The binder covers a largely nonpolar stretch of the target, where a helix rich in glycine and alanine lies beside a second helical segment, bordered by loops and a few charged side chains. The target is a thiamine pyrophosphate enzyme N-terminal TPP-binding domain-containing protein from Actinomycetes.

Target sequence: MAEHFSGPYYVTPDGLQAPLIDSLGSVVRLENVVREDIAVGLAAGARLAGGEPVLLMQNSGFGQSVNALASLVLPYELPMLLVIGMRGTDADDTAENLVMGRITEDLLRMFGITARALPARDPGPIVSMAAADLRAGRSSALLISPGLFGWKAKA

Starting binder, a 90-residue miniprotein: GLTKEERKQAVKILVPAALAAVKEARKRGNVSQRSLDLFEKDLKRLRKANDDGDKATLKEMFGSDAAMDSFLFLLAFVIIGMATYMKDNS

Predicted structure:
């Protein structure tokens, strides 16, 4: 991931991505942000300065970012990579996450943001396609399934 | 939300900084000139409507004071994000 994107890297809390966040943090600086819409604003600014911003968030945080994406990122073509943990999908049947689990991909499609599932093996080609989207002036999304990094939904 | 006076002042501070950000972004080539032209146009429209007290134009642009406040909130972080990135990578 780091070889394709200059950053900055903004992170909001997402247990699904904990192993990815830990691994990425060993090679790039991660900036923790309290709200996803703030992270979108910061990323848009970094894009204006020449960056290739990456935002790591839960799909509920993507939902929190809808206004920022619709009002700023998409109208003015300030592309960024969204790495979205897909709560409420697959084995994750947590009741409060099921709606976002069902609709997140449709929302991305409505925004014209290409979303690709991050595979368990050989992620390089998928990450390269997302990088090509950003170079073409389009935002892109990588979707993280609940089981990809061994996440457990229940105590 | 912002008071009427805070909102007016926020536009006076944020829009010039955002226009300076657009001017700087033109040098970098990673955002299309068409997108930068559109952003600049909308920023200038916001500034003029705010300076003139043109509530009809502001309502057309945003629909509500809350939506305008949300956009100004985002602009503040656009300016911060750009400044931070330039410091870290200049």
């Amino acid at each position: 991931m780091a070889e394709h994107f200059s950053g900055p890297y903004y992170v909001t809390p997402d247990g699904l991505q904990a192993p990815l966040i830990d691994s990425l943090g060993s090679v790039v600086r991660l900036e923790n942000v309290v709200r996803e819409d703030i992270a979108v604003g910061l990323a848009a600014g970094a894009r204006l300065a020449g960056g290739e911003p990456v935002l790591l968030m839960q799909n509920s945080g993507f939902g929190q970012s809808v206004n920022a994406l619709a009002s700023l990122v998409l109208p003015y073509e300030l592309p960024m990579l969204l790495v979205i943990g897909m709560r409420g999908t697959d084995a994750d049947d947590t009741a409060e996450n099921l709606v976002m689990g069902r609709i997140t991909e449709d929302l991305l499609r409505m925004f014209g943001i290409t979303a690709r599932a991050l595979p368990a093996r050989d992620p390089g080609p998928i990450v390269s396609m997302a990088a090509a989207d950003l170079r073409a002036g389009r935002s892109s999304a990588l979707l993280i399934s609940p089981g990809l990094f061994g996440w457990k939904a229940k105590a | 939300g912002l008071t009427k006076e805070e909102r007016k002042q926020a536009v006076k501070i944020l829009v010039p900084a955002a226009l300076a950000a657009v001017k700087e972004a033109r040098k970098r080539g990673n955002v299309s000139q068409r997108s930068l032209d559109l952003f600049e146009k909308d920023l200038k429209r916001l500034r003029k409507a705010n300076d003139d007290g043109d509530k009809a134009t502001l309502k057309e642009m945003f629909g509500s004071d809350a939506a305008m406040d949300s956009f100004l909130f985002l602009l503040a972080f656009v300016i911060i994000g750009m400044a931070t990135y330039m410091k870290d990578n200049s």

The binder lays its fourth helix along target residues I38 to A49 and its second helix against target Y76, while the loop after its first helix meets target R47 to G50. All structures here are computed rather than measured, as is every verdict on whether binding rises, falls or holds. Each step alters the parent, meaning the best design so far, and is compared with it.

The first step is Y85->I, in the binder's fourth helix, where the tyrosine spreads across target P8, A46, A49, G50 and G51. The change pushes predicted binding downward and is dropped. Isoleucine keeps the proline and both alanines but misses the glycines, and the second helix also gives up some contact. A broad ring probably covers the exposed backbone of a glycine pair better than a short, branched side chain can.

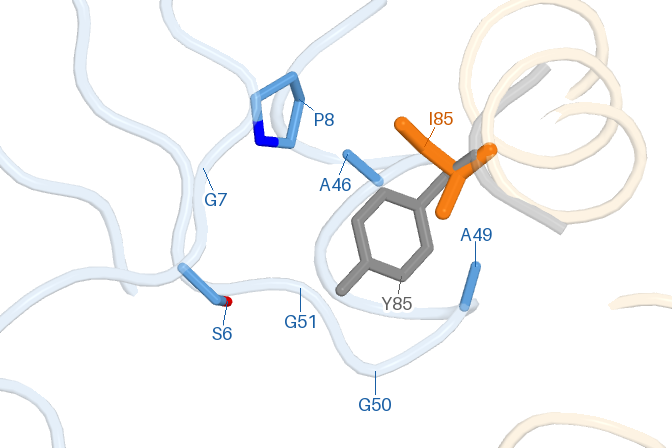
Y85->I beside target P8, A46, A49, G50 and G51, with the old side chain gray, the new one orange and target residues blue. These views use one predicted model apiece and draw its polar contacts as dashes; the text follows the consensus of the predictions, so the two can differ.

V78->A concerns a fourth-helix valine that touches target G41, G45 and L72 and shares a backbone hydrogen bond with G41. The modelled complex is likely no different in strength from the parent's, so valine stays. Alanine keeps the hydrogen bond, which needs no side chain, but loses the packing, and some polar contacts elsewhere also lapse. The contacts do not explain why this costs so little.

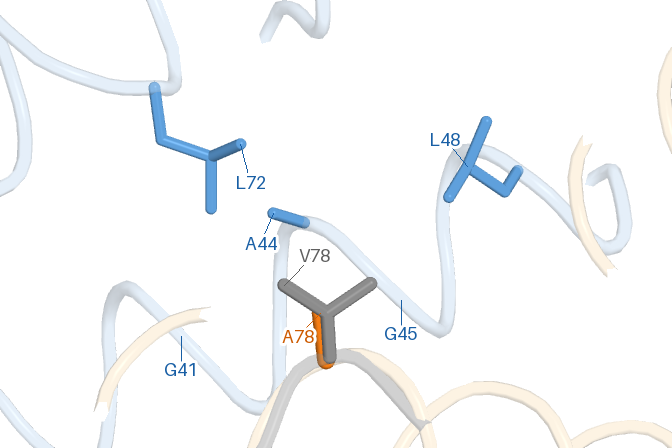
V78->A among target G41, A44, G45, L48 and L72.

One residue away, F77->Y adds a hydroxyl to a ring that rests on target I38, G41 and L42. In the prediction it appears neutral, and the parent stands. Tyrosine meets the same residues, which suggests that the ring face makes the contact and the hydroxyl matters little.

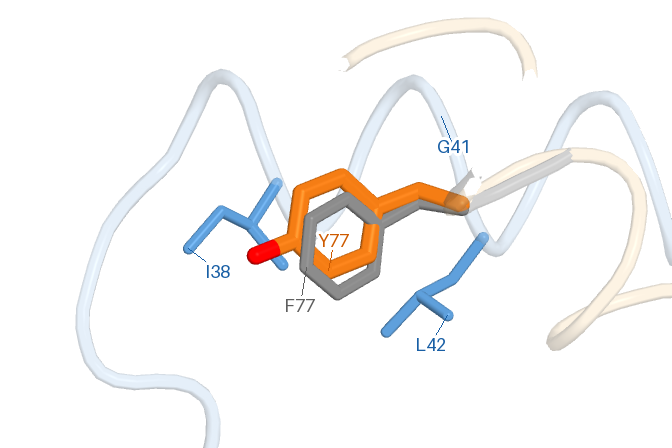
F77->Y with target I38, G41 and L42.

A21->S + S32->T alters a first-helix alanine that grazes target L48 and a loop serine that only brushes target E77. In essence, the pair moves predicted binding nowhere and is not kept. Binder S21 has no lasting contact, and T32 remains at the fringe of target E77. Both positions seem too peripheral for such mild changes to register.

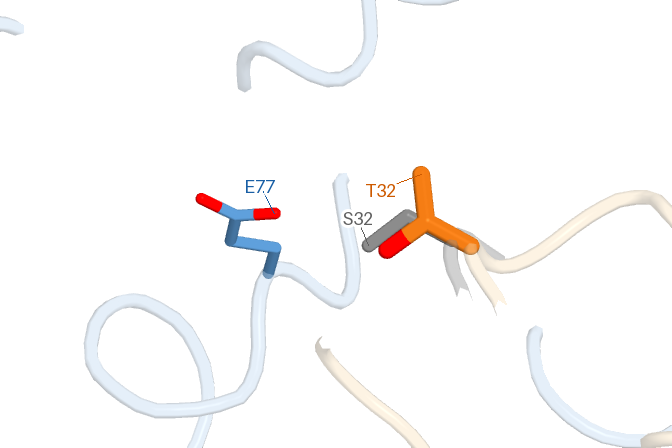
S32->T near target E77.

F39->Y adds a hydroxyl in the second helix, where the phenylalanine lies against target L72 and Y76. The resulting complex is predicted to be looser than the parent's, and phenylalanine is retained. Tyrosine holds on to Y76 but loses L72, and the salt bridge from binder D88 to target R29 disappears. The likely difficulty is that a hydroxyl in nonpolar surroundings gives up water without gaining a partner.

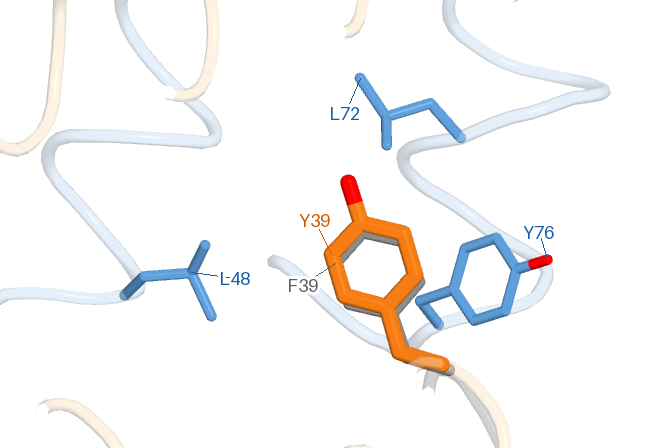
F39->Y with target L48, L72 and Y76.

S32->D + G81->E introduces two acids, one at the loop serine near target E77 and one at a fourth-helix glycine that skims target L42, G45 and A46. By the computation, the pair appears to compromise binding severely and is discarded. Binder E81 hydrogen-bonds to target Y10 and touches Y10, L42 and A46, but it lies near target E31, while binder D32 lies near target E77. Binder V78 and I80 lose some packing. Charge repulsion and crowding between the helices are both plausible, and neither change can be blamed alone.

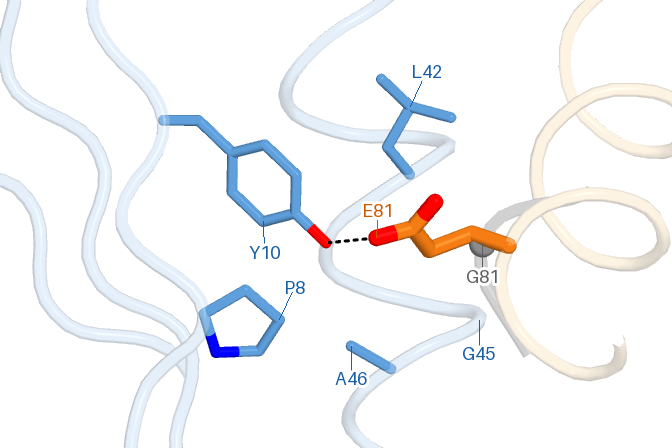
G81->E among target P8, Y10, L42, G45 and A46.

F39->E puts an acid in place of the second-helix ring that contacts target L72 and Y76. This drives expected binding down, and the parent is unchanged. Like tyrosine, glutamate keeps Y76 and loses L72, and binder S35 loses its hydrogen bond to the backbone of target Y76. A carboxylate is presumably costly to place among leucines.

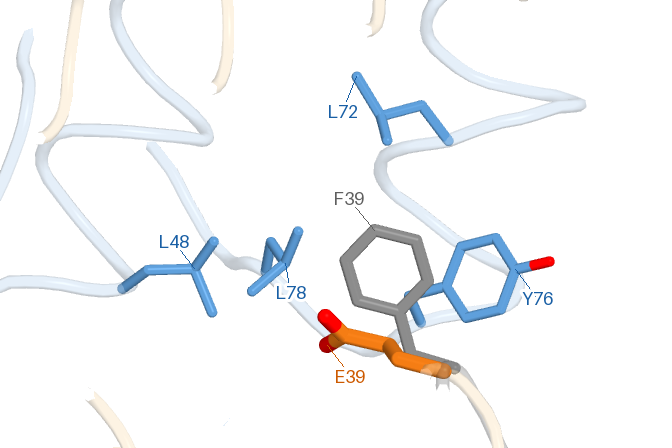
F39->E with target L48, L72, Y76 and L78.

N30->D + F77->W combines a loop change with a helix change. The asparagine hydrogen-bonds to target R47 and leans on G50, while the phenylalanine covers target I38, G41 and L42. The modelled complex is likely tighter than the parent's, and this design becomes the new parent. Binder D30 keeps the G50 contact and the bond from its own backbone to R47, but loses the one to that residue's backbone. Binder W77 meets the same residues as before, and Y85 slips off target G50. A larger ring may cover the patch more fully, or the acid may suit the nearby arginine, but the step does not separate these effects.

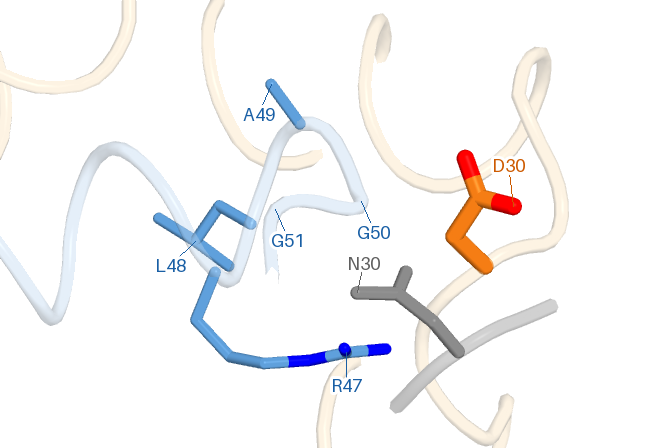
N30->D beside target R47, L48, A49, G50 and G51.

E24->A + W77->Y changes a first-helix glutamate with no stable target contact, along with the new tryptophan over target I38, G41 and L42. As modelled, the pair appears neutral and is not adopted. Binder A24 stays clear of the target and Y77 keeps the same partners, while contacts elsewhere are both gained and lost. Position 77 seems to accept several aromatic rings, which cautions against crediting tryptophan alone for the preceding gain.

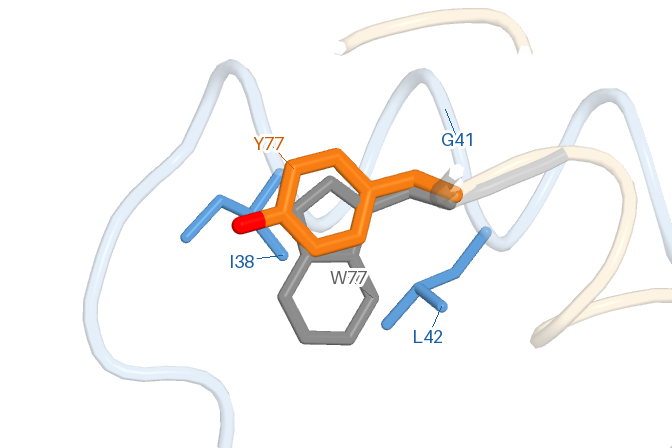
W77->Y with target I38, G41 and L42.

L74->E + G81->R places two charges on the fourth helix, replacing a leucine that touches target A68 and the glycine that faces the target helix. Predicted binding falls steeply, and the parent stays. No reliable bound arrangement emerges, so new contacts cannot be described. Burying an acid or forcing arginine into a glycine's space could each be responsible. Both steps that enlarge binder G81 fare very poorly, though each carries a second change.

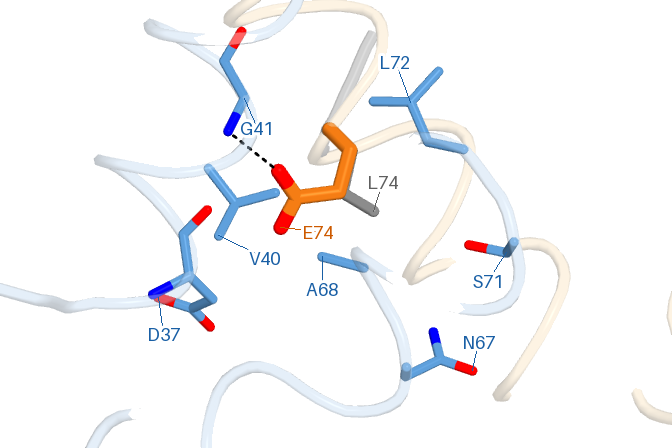
L74->E among target D37, V40, G41, N67, A68, S71 and L72.

A83->S alters a fourth-helix alanine that makes no persistent contact with the target. The complex is expected to be about as tight as the parent's, and alanine remains. Serine finds no partner either, probably because this position lies off the binding face of the helix.

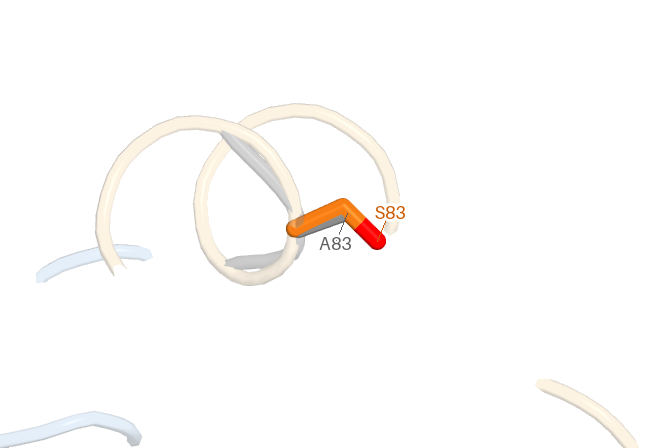
A83->S, with no target residue close enough to be drawn.

M82->I + M86->W replaces two methionines a helical turn apart, the first touching target G45, L48 and A49 and the second only A49. The calculation suggests no net effect on binding, so the parent carries on. Binder I82 keeps G45 and L48 but loses A49, which W86 still touches, and contacts shift around the first two helices. This stretch apparently tolerates nonpolar side chains of different shapes, although the two changes could offset each other.

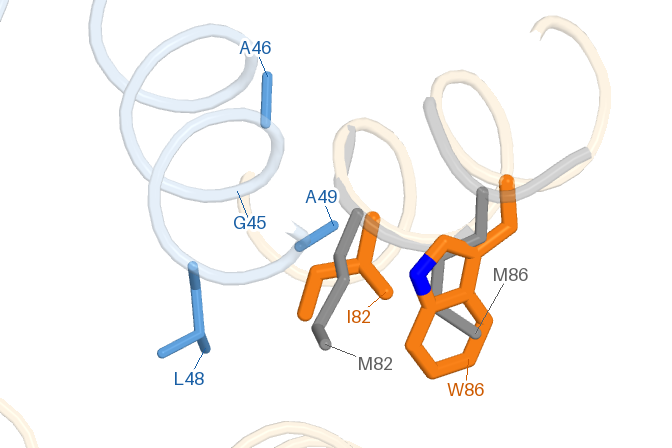
M82->I + M86->W with target G45, A46, L48 and A49.

A25->G + D88->F changes a first-helix alanine that sits against target L48 and a fourth-helix aspartate that has no regular partner in this parent. Together they push computed binding downward and are set aside. Glycine hardly reaches L48 and phenylalanine finds nothing to hold, although binder D30 gains a salt bridge to target R47 and binder Y85 regains target G50. Glycine may cost both packing and helix stability, or an exposed phenylalanine may be a liability of its own.

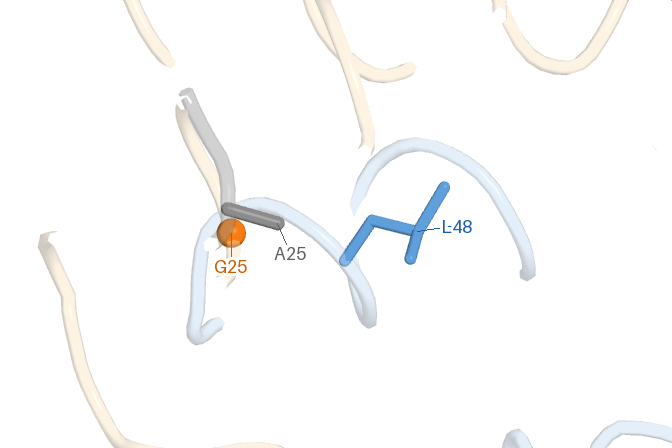
A25->G near target L48.

F39->N puts a small amide in place of the second-helix phenylalanine, which in this parent rests on target Y76. The predicted complex is likely looser than the parent's, and the change is rejected. Asparagine still touches Y76 and even adds a hydrogen bond to its backbone, amid mixed shifts elsewhere. Tyrosine, glutamate and asparagine all bring polarity to this position and all fall short, so the site probably prefers a wholly nonpolar side chain.

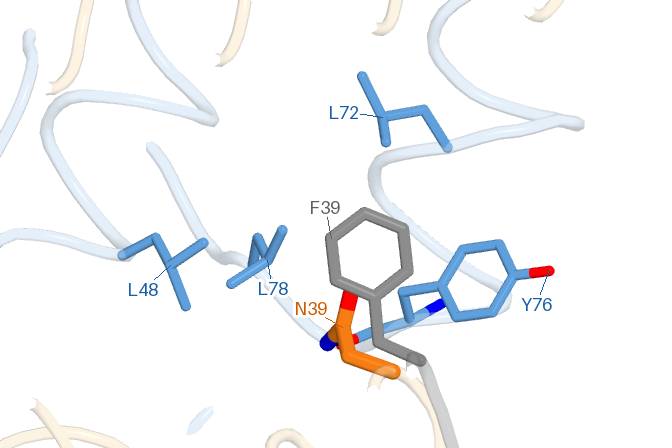
F39->N with target L48, L72, Y76 and L78.

G29->P changes a glycine in the binder's loop that has no settled contact with the target. In the modelling it appears to boost binding greatly, and the design becomes the parent. Proline itself only grazes target G50, but its neighbours rearrange. Binder A25 and V31 move from target L48 to A49, binder R28 stops leaning on A49, and binder R34 comes against target E77. Because proline restricts a backbone that glycine leaves flexible, the gain plausibly comes from holding the loop in a shape that fits.

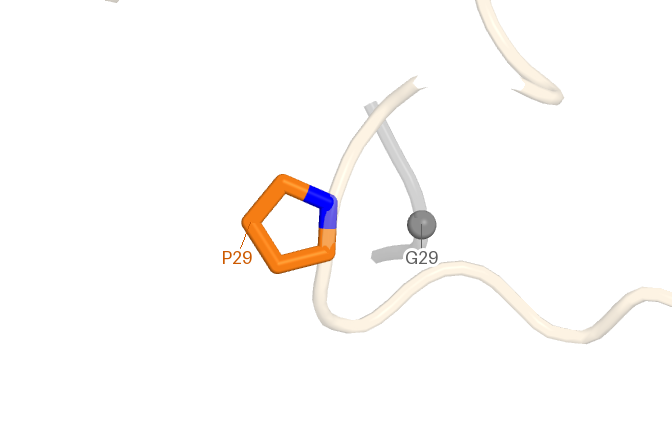
G29->P, with the old binder laid onto the new pose and no target residue close enough to be drawn.

R28->V alters the adjacent loop arginine, which hydrogen-bonds to the backbone of target A49. The change sends predicted binding sharply downward, so arginine stays. Valine touches target A49 and G50 but loses the hydrogen bond, and the contacts that binder A25, V31 and R34 gained with the proline vanish, though others appear. The arginine may fasten the loop to the end of the target helix, a job that a short nonpolar side chain cannot do.

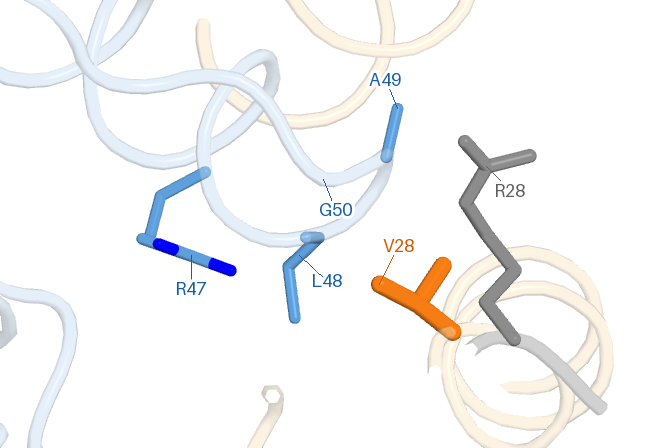
R28->V beside target R47, L48, A49 and G50, with the old binder laid onto the new pose.

The best design overall carries G29->P + N30->D + F77->W. It is predicted to bind far better than the starting binder, and its interface is modelled with confidence.

Final sequence: GLTKEERKQAVKILVPAALAAVKEARKRPDVSQRSLDLFEKDLKRLRKANDDGDKATLKEMFGSDAAMDSFLFLLAWVIIGMATYMKDNS

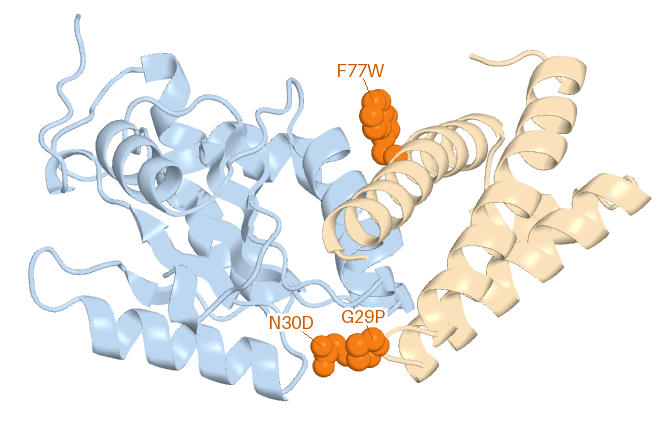
The whole final complex, with the target pale blue, the binder pale orange and the side chains that differ from the start as orange spheres.

For this target, the predictions favor a nonpolar fourth-helix face built from binder F73, L74, W77, V78, I80, M82, Y85 and M86. Position 77 accepts phenylalanine, tyrosine or tryptophan, positions 78, 82 and 86 tolerate the nonpolar replacements tried, and position 85 does better with tyrosine than with isoleucine. On the second helix, they favor phenylalanine at 39 against target L48 and Y76, with binder S35 and D42 hydrogen-bonding to Y76 and binder R34 pairing with target E77. In the loop, they favor arginine at 28 to reach the target backbone and proline at 29, probably to set the shape. Aspartate at 30 is supported only in company with tryptophan at 77.

The predictions argue against polar groups at binder position 39 and against trading R28 for valine. On the less certain evidence of paired changes, they also favor keeping alanine at 25 and glycine at 81, and avoiding phenylalanine at 88, an acid at 74, and acids placed near target E31 or E77.